Designing a minibinder against the BTB domain of human KBTBD8

The target is the BTB domain of human Kelch repeat and BTB domain-containing protein 8: TDIVVEVDHGKTFSCHRNVLAAISPYFRSMFTSGLTESTQKEVRIVGVEAESMDLVLNYAYTSRVILTE

The starting design is a minibinder of 94 residues: MSKKEKLLKKADKKFKKILKIAKENFSDLKLTEKIAEKGKKILKKVIEENGGDPLEAFEKLSEFDIEVAKKYPSEEIAQFHAMLFINFMGVFNN

Structure prediction before any mutation:
């Protein structure tokens, strides 16, 4: 993993930038635009429950696994 | 029937939560409310037309995310619609 996403109540998810960028062109723009300063970034998302983030990540990682086979 | 109505009610509940977060944590209340209203309409359309397929919702809200990022290039708005996307997808949690 190369990025930490923090959501409500201090819950964190260790993720990969390329997975986040694949599910959201906005995250893609964020990571590519800040190359020199963003390699160790943490991202905090205000107002998100861990359950909702887990659902989104499950969709994101399942798509990546299917594609790499 | 009952599944569709439950999802639509959850969408309204998430919308109210998103508006509260916008008011408390973001500076451009009019823009964030406008973005939230468009996101809600997109989600409700998926629920009504597709029986609430989470993958279709995921795809449509991602397309909306691209549109917003192009129109309003700012870090604050970026964080807002990332929060909005995840909350609306949370409608499909059981």
């Amino acid at each position: 993993t190369d990025i930490v996403v923090e959501v409500d109540h201090g819950k964190t998810f260790s993720c990969h930038r390329n997975v986040l960028a694949a599910i959201s062109p906005y995250f893609r723009s964020m990571f590519t635009s800040g190359l020199t300063e963003s390699t160790q970034k943490e991202v905090r998302i205000v107002g998100v429950e861990a359950e909702s983030m887990d659902l989104v990540l499950n969709y994101a990682y399942t798509s990546r696994v299917i594609l790499t086979e | 029937m009952s599944k569709k109505e439950k999802l639509l009610k959850k969408a309204d509940k998430k919308f109210k939560k998103i508006l509260k977060i916008a008011k408390e944590n973001f500076s451009d209340l009019k823009l964030t409310e406008k973005i939230a209203e468009k996101g809600k309409k997109i989600l409700k359309k998926v629920i009504e037309e597709n029986g609430g397929d989470p993958l279709e919702a995921f795809e449509k809200l991602s397309e909306f995310d691209i549109e917003v990022a192009k129109k309003y290039p700012s870090e604050e708005i970026a964080q807002f619609h990332a929060m909005l996307f995840i909350n609306f997808m949370g409608v499909f949690n059981n």

The site is largely helical and has a hydrophobic middle. One stretch of the target supplies I23, P25 and Y26. Another runs from I45 on a strand, through a loop spanning V46 to E49, into a helix bearing E51, S52, M53, V56 and Y59.

The binder covers this surface mainly with its third and fourth helices. From helix 3, F58 lies against target I23 and Y59. From helix 4, I86 settles among target I45, V48, S52, M53 and V56, and N87 hydrogen bonds to the backbone of target G47. Helix 1 adds a salt bridge from K17 to target E49. All structures and binding outcomes here are computational predictions, and none has been measured.

1. D65Q renders the binder more potent at binding the target, by prediction. On helix 3, the aspartate only grazes target S24, P25 and Y26. Glutamine is a methylene longer and carries an amide, and it hydrogen bonds to the backbone of target I23 while resting on P25. A backbone carbonyl needs a donor, which glutamine has and a charged aspartate lacks, so this is a likely source of the gain. Binder E75 also comes to lie against target Y26. The change is carried forward.

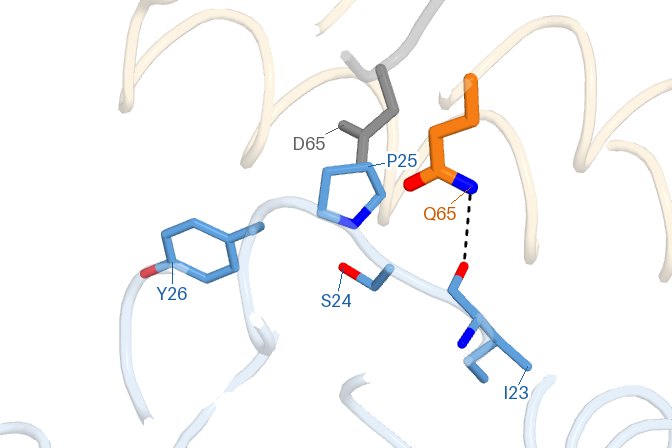
Binder change D65Q, with the old side chain in gray, the new one in orange, and target I23, S24, P25 and Y26 in blue. Each close-up shows one of several predicted models, with close polar atoms joined by dashes; the text follows the consensus of the predictions, so the two can differ.

2. E75A is flagged as a possible no-op for predicted affinity. The glutamate, on helix 4, leans on target Y26, whereas alanine hardly reaches the ring. Binder F58 meanwhile trades its contact with target I23 for one with R64. The glutamate's contact with the tyrosine seems to be worth little on balance, and the best design so far keeps E75.

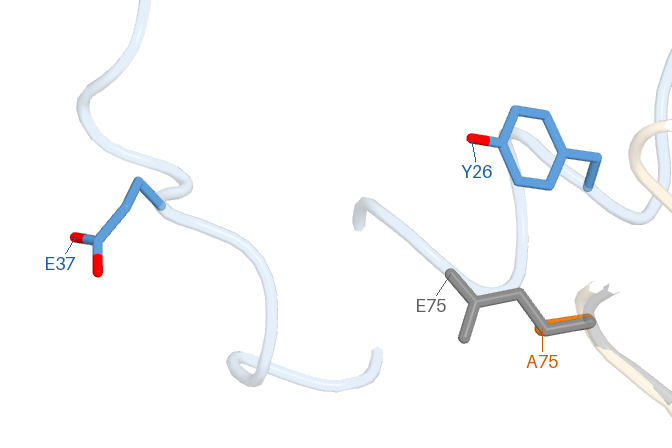
Binder change E75A, shown with target Y26 and E37.

3. After I86L, predicted binding of the target deteriorates. This helix 4 residue sits in the hydrophobic middle of the site. Both isomers touch target V48, M53 and V56, but leucine picks up I45 and gives up S52. Binder M83 also comes away from target G47 and V48, and binder E75 from target Y26. Moving the branch one carbon outward may spoil the way the helix seats against the target loop, even with hydrophobicity preserved. Isoleucine stays.

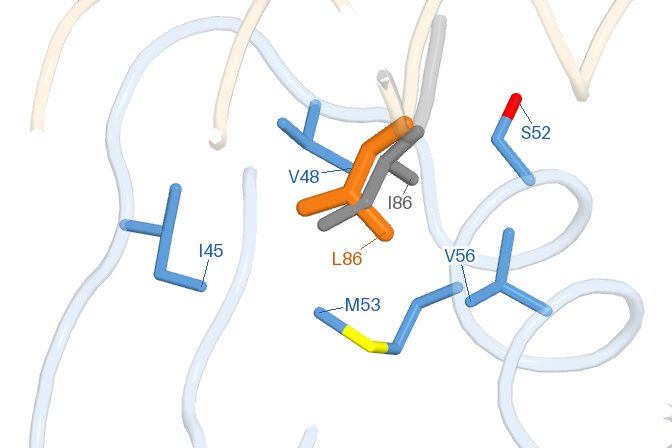
Binder change I86L among target I45, V48, S52, M53 and V56.

4. I21T leaves the binder neither more nor less potent in the model. The isoleucine on helix 1 rests on target G47, while the smaller, more polar threonine just brushes V46 and G47. Binder N25 now meets target V46, and binder N93 swaps its hydrogen bond to target S52 for one to the backbone of E51. These small shifts may cancel, and the change is not kept.

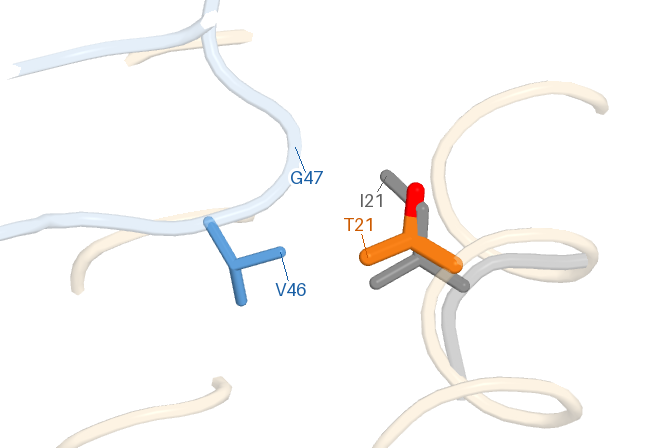
Binder change I21T beside target V46 and G47.

5. A78D+F85M is flagged for a possible loss of predicted affinity. Both positions are on helix 4. Alanine 78 fits against target Y26, and aspartate touches P25 as well, but brings a charge up to two largely nonpolar rings. At 85, the phenylalanine lies on target V56, which methionine scarcely contacts. Binder F58 also loses target I23, and binder M83 loses target G47. Either the cost of desolvating a carboxylate or the loss of aromatic bulk could be responsible, and the round cannot separate them. Both are dropped.

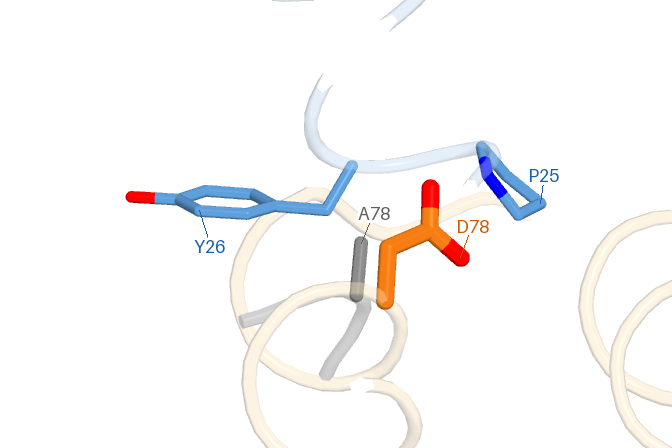
Binder change A78D next to target P25 and Y26.

6. With E75P, modelled binding remains comparable to that of the best design so far. Like alanine, proline gives up most of the contact with target Y26. Binder A82 gains a contact with that ring, while the salt bridge from binder K17 to target E49 and the contact of binder F58 with target I23 disappear. Two quite different replacements now suggest that little depends on the glutamate at 75. It remains in place.

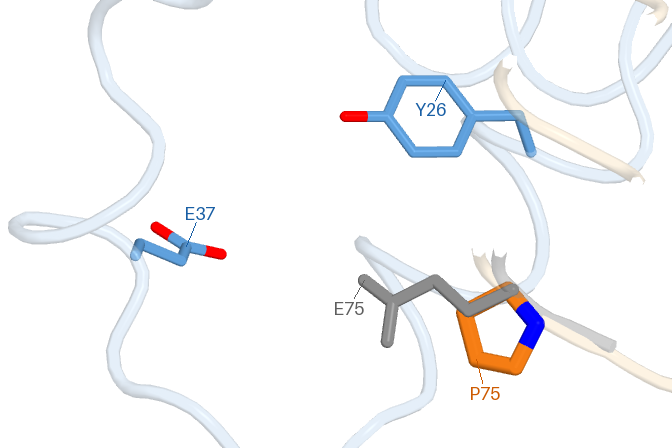
Binder change E75P, with target Y26 and E37 drawn.

7. N93Q is expected to make the binder neither more nor less potent. In the loop at the binder's C-terminus, either amide rests on target E51 and hydrogen bonds to S52. The loop presumably has enough play to absorb an extra methylene. Binder Q65 gains a hydrogen bond to target S24 with no evident benefit, and N93 is retained.

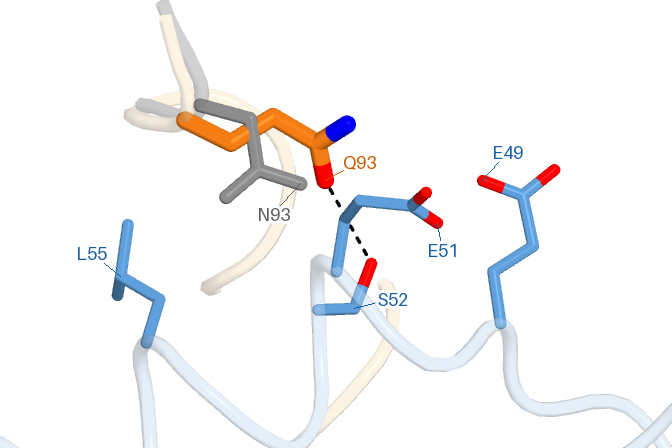
Binder change N93Q near target E49, E51, S52 and L55.

8. For F92E, the prediction flags a possible affinity loss. Neither side chain, late in helix 4, does more than graze target L55, so direct contacts explain little. Next door, however, binder N93 loses its hold on target E51 and S52, although binder K14 now hydrogen bonds to that serine. The binder's own L55 also leaves target Y59. The phenylalanine may support this end of the interface in a way that a charged residue cannot, and it is kept.

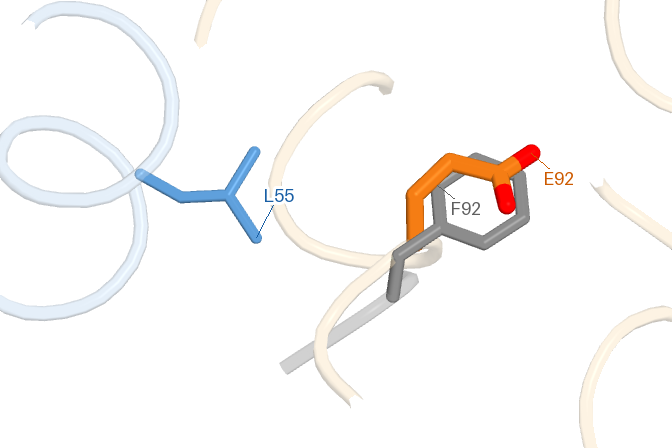
Binder change F92E alongside target L55.

9. Computed binding weakens after P54Y. Proline and tyrosine, early in helix 3, both contact target Y59, but with tyrosine present, binder L55 loses that same residue and binder F58 loses target I23. New contacts from binder Q65 to target S24 and from binder A82 to target Y26 apparently do not compensate. The large ring may displace its neighbours, or the helix may miss the rigidity of proline at its start. P54 stays.

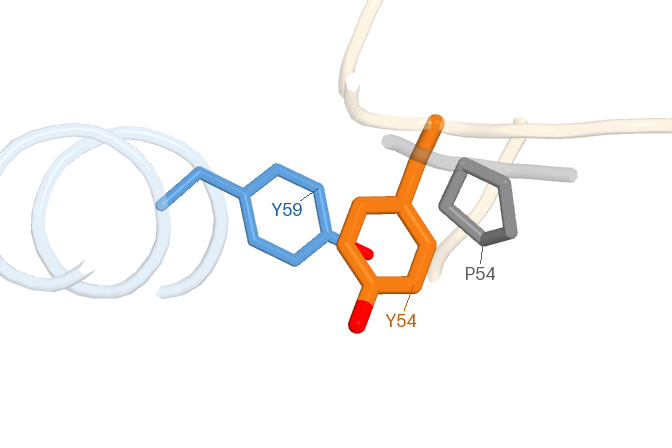
Binder change P54Y beside target Y59.

10. S62I makes the binder more potent in the prediction. The serine on helix 3 has no consistent contact with the target, whereas isoleucine reaches target I23. Binder F85 closes onto I23 too, and binder A82 onto target Y26. A plausible reading is that a nonpolar residue suits the edge of this hydrophobic patch better than a hydroxyl does. S62I joins D65Q in the best design so far.

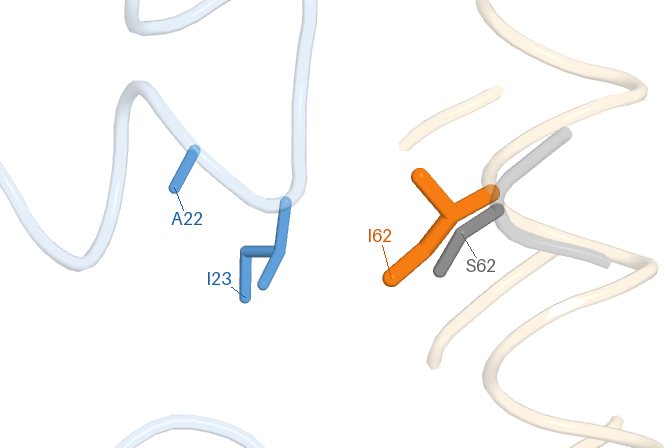
Binder change S62I with target A22 and I23.

11. N50E registers as a possible no-op for computed affinity. The position is in a binder loop, and neither residue makes a lasting contact with the target. Elsewhere, binder F58 gains target L67 and binder A82 loses target Y26. An added charge this far from the site probably has little to act on, and the change is set aside.

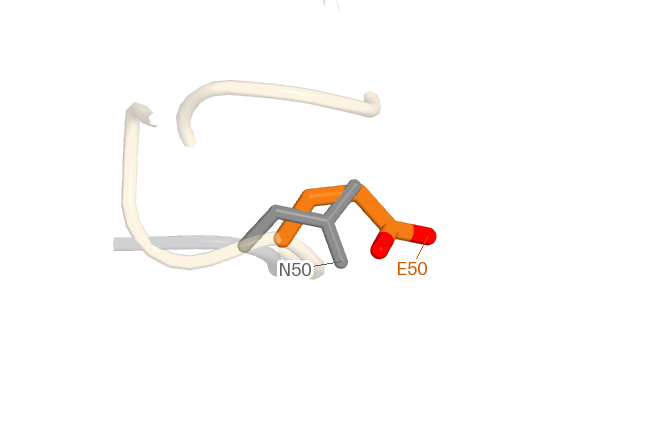
Binder change N50E, with no target residue near enough to be drawn.

12. After A69L, predicted binding deteriorates sharply. Alanine and leucine at this helix 3 position both sit on target P25, so the added bulk finds no new partner. Binder F85 loses target I23, while binder F58 and I62 now touch target I66 and binder E59 touches target V65. That pattern suggests a close fit over the proline, where leucine acts as a wedge and shifts the helix across the site. Alanine is retained.

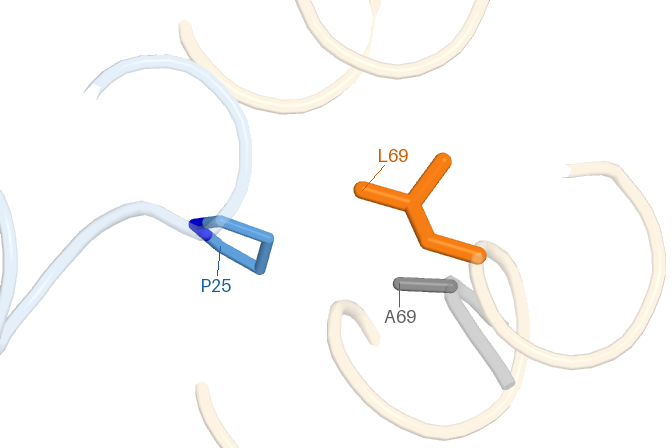
Binder change A69L against target P25.

13. Q79E+A82L renders the binder more potent, according to the model. Both positions are on helix 4. At 79, glutamate lies against target Y26 as glutamine does. At 82, alanine touches Y26, but leucine extends to target F27 and I45, spanning the two stretches that form the site. Filling that hydrophobic space is an attractive explanation, although neither change is tested alone and the credit belongs to the pair. Both are carried forward.

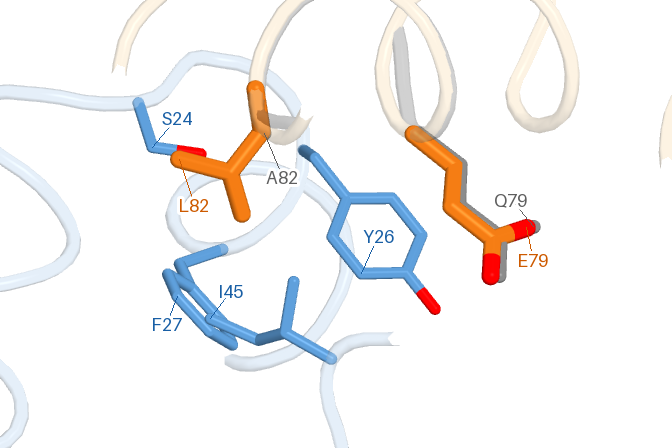
Binder changes Q79E+A82L with target S24, Y26, F27 and I45.

14. E79V+N93T draws a flag for a possible loss of modelled affinity. Valine at 79 keeps the contact with target Y26. Threonine in the terminal loop touches target E51 and L55, but lacks the asparagine's hydrogen bond to S52. Binder M89 also loses target L55, while new hydrogen bonds link binder K17 to target G47 and binder N94 to target E51. The missing bond to S52 could matter, as could putting a beta-branched valine in helix 4. Neither change is adopted.

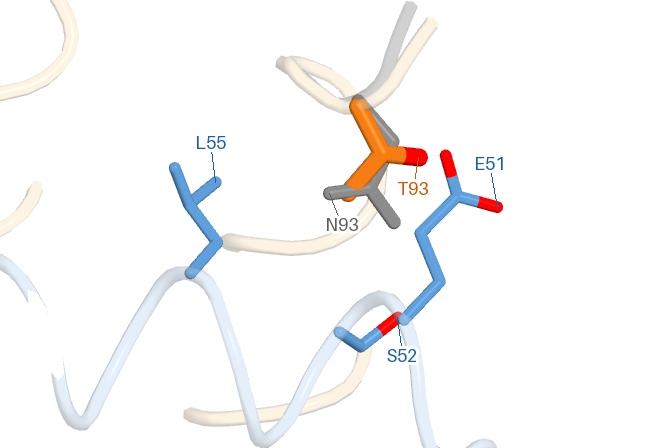
Binder change N93T near target E51, S52 and L55.

15. Predicted binding remains comparable after I62A. Alanine gives up the contact with target I23, and binder M89 loses target L55, at no clear cost. So the gain in round 10 may owe more to replacing serine with a nonpolar residue than to the reach of isoleucine. Alternatively, the pair added in round 13 may have made that contact dispensable. The best design so far keeps I62.

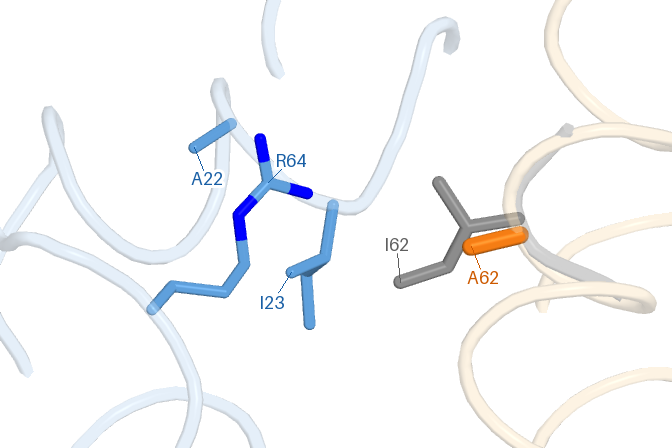
Binder change I62A, shown with target A22, I23 and R64.

16. E79L+I86L is predicted to leave the binder less potent. Leucine at 79 still lies on target Y26, and leucine at 86 again loses target S52. Binder I21 and M83 both come off target G47, and binder K17 exchanges its salt bridge with target E49 for a hydrogen bond to the G47 backbone. The echo of round 3 makes I86L the natural suspect, but E79L may contribute, since both pairs that put a hydrophobic residue at 79 fare worse. The changes are discarded.

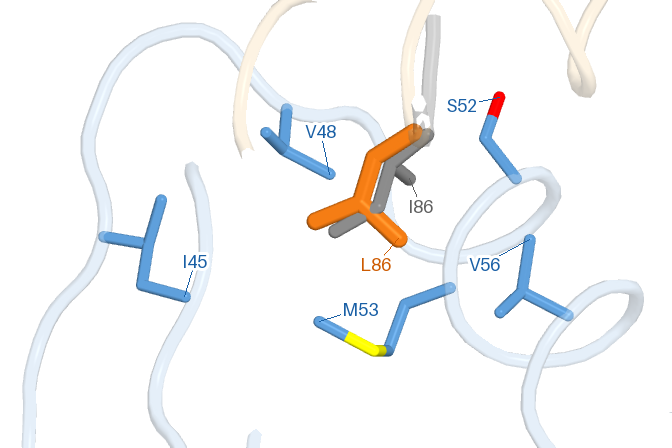
Binder change I86L, surrounded by target I45, V48, S52, M53 and V56.

The best design overall comes from round 13 and carries S62I+D65Q+Q79E+A82L. It is predicted to bind far better than the starting design, and its interface is modelled with confidence.

Its sequence is: MSKKEKLLKKADKKFKKILKIAKENFSDLKLTEKIAEKGKKILKKVIEENGGDPLEAFEKLIEFQIEVAKKYPSEEIAEFHLMLFINFMGVFNN

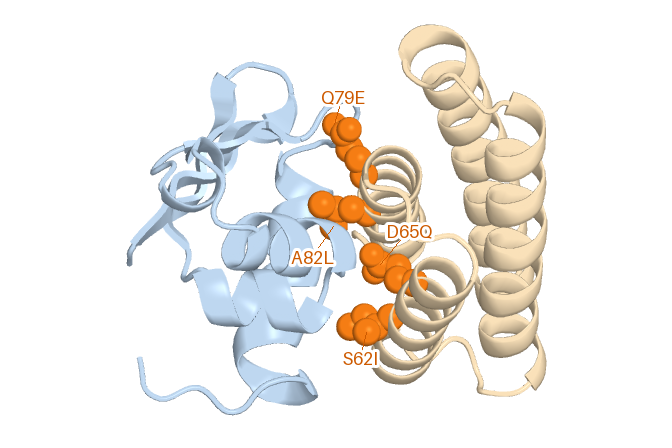
The whole final complex, with the target in pale blue, the binder in pale orange, and the side chains that differ from the start as orange spheres.

For this target, the predictions favor a closely fitted hydrophobic face built from binder helices 3 and 4. On helix 4, isoleucine is preferred to leucine at 86, over target V48, S52, M53 and V56. Binder M83, F85 and M89 surround it, and L82, favored together with E79, reaches target F27 and I45. On helix 3, F58 covers target I23, Y59 and A60, and position 62 does well with a nonpolar residue, either isoleucine or alanine in the final setting.

Around that face, the favored design places polar groups where they have partners. The best supported is glutamine at binder 65, which bonds to the backbone of target I23. Binder N87 bonds to the backbone of target G47, binder K17 pairs with target E49, and either asparagine or glutamine at binder 93 reaches target S52. Binder positions 21, 50 and 75 tolerate the replacements tried.

Above all, the predictions argue against bulk at binder 69, where alanine fits over target P25. They also disfavor tyrosine for binder P54, glutamate for binder F92, and the pairs A78D+F85M and E79V+N93T. Larger side chains appear to help where they reach a new, chemically suitable partner without unseating the contacts around them.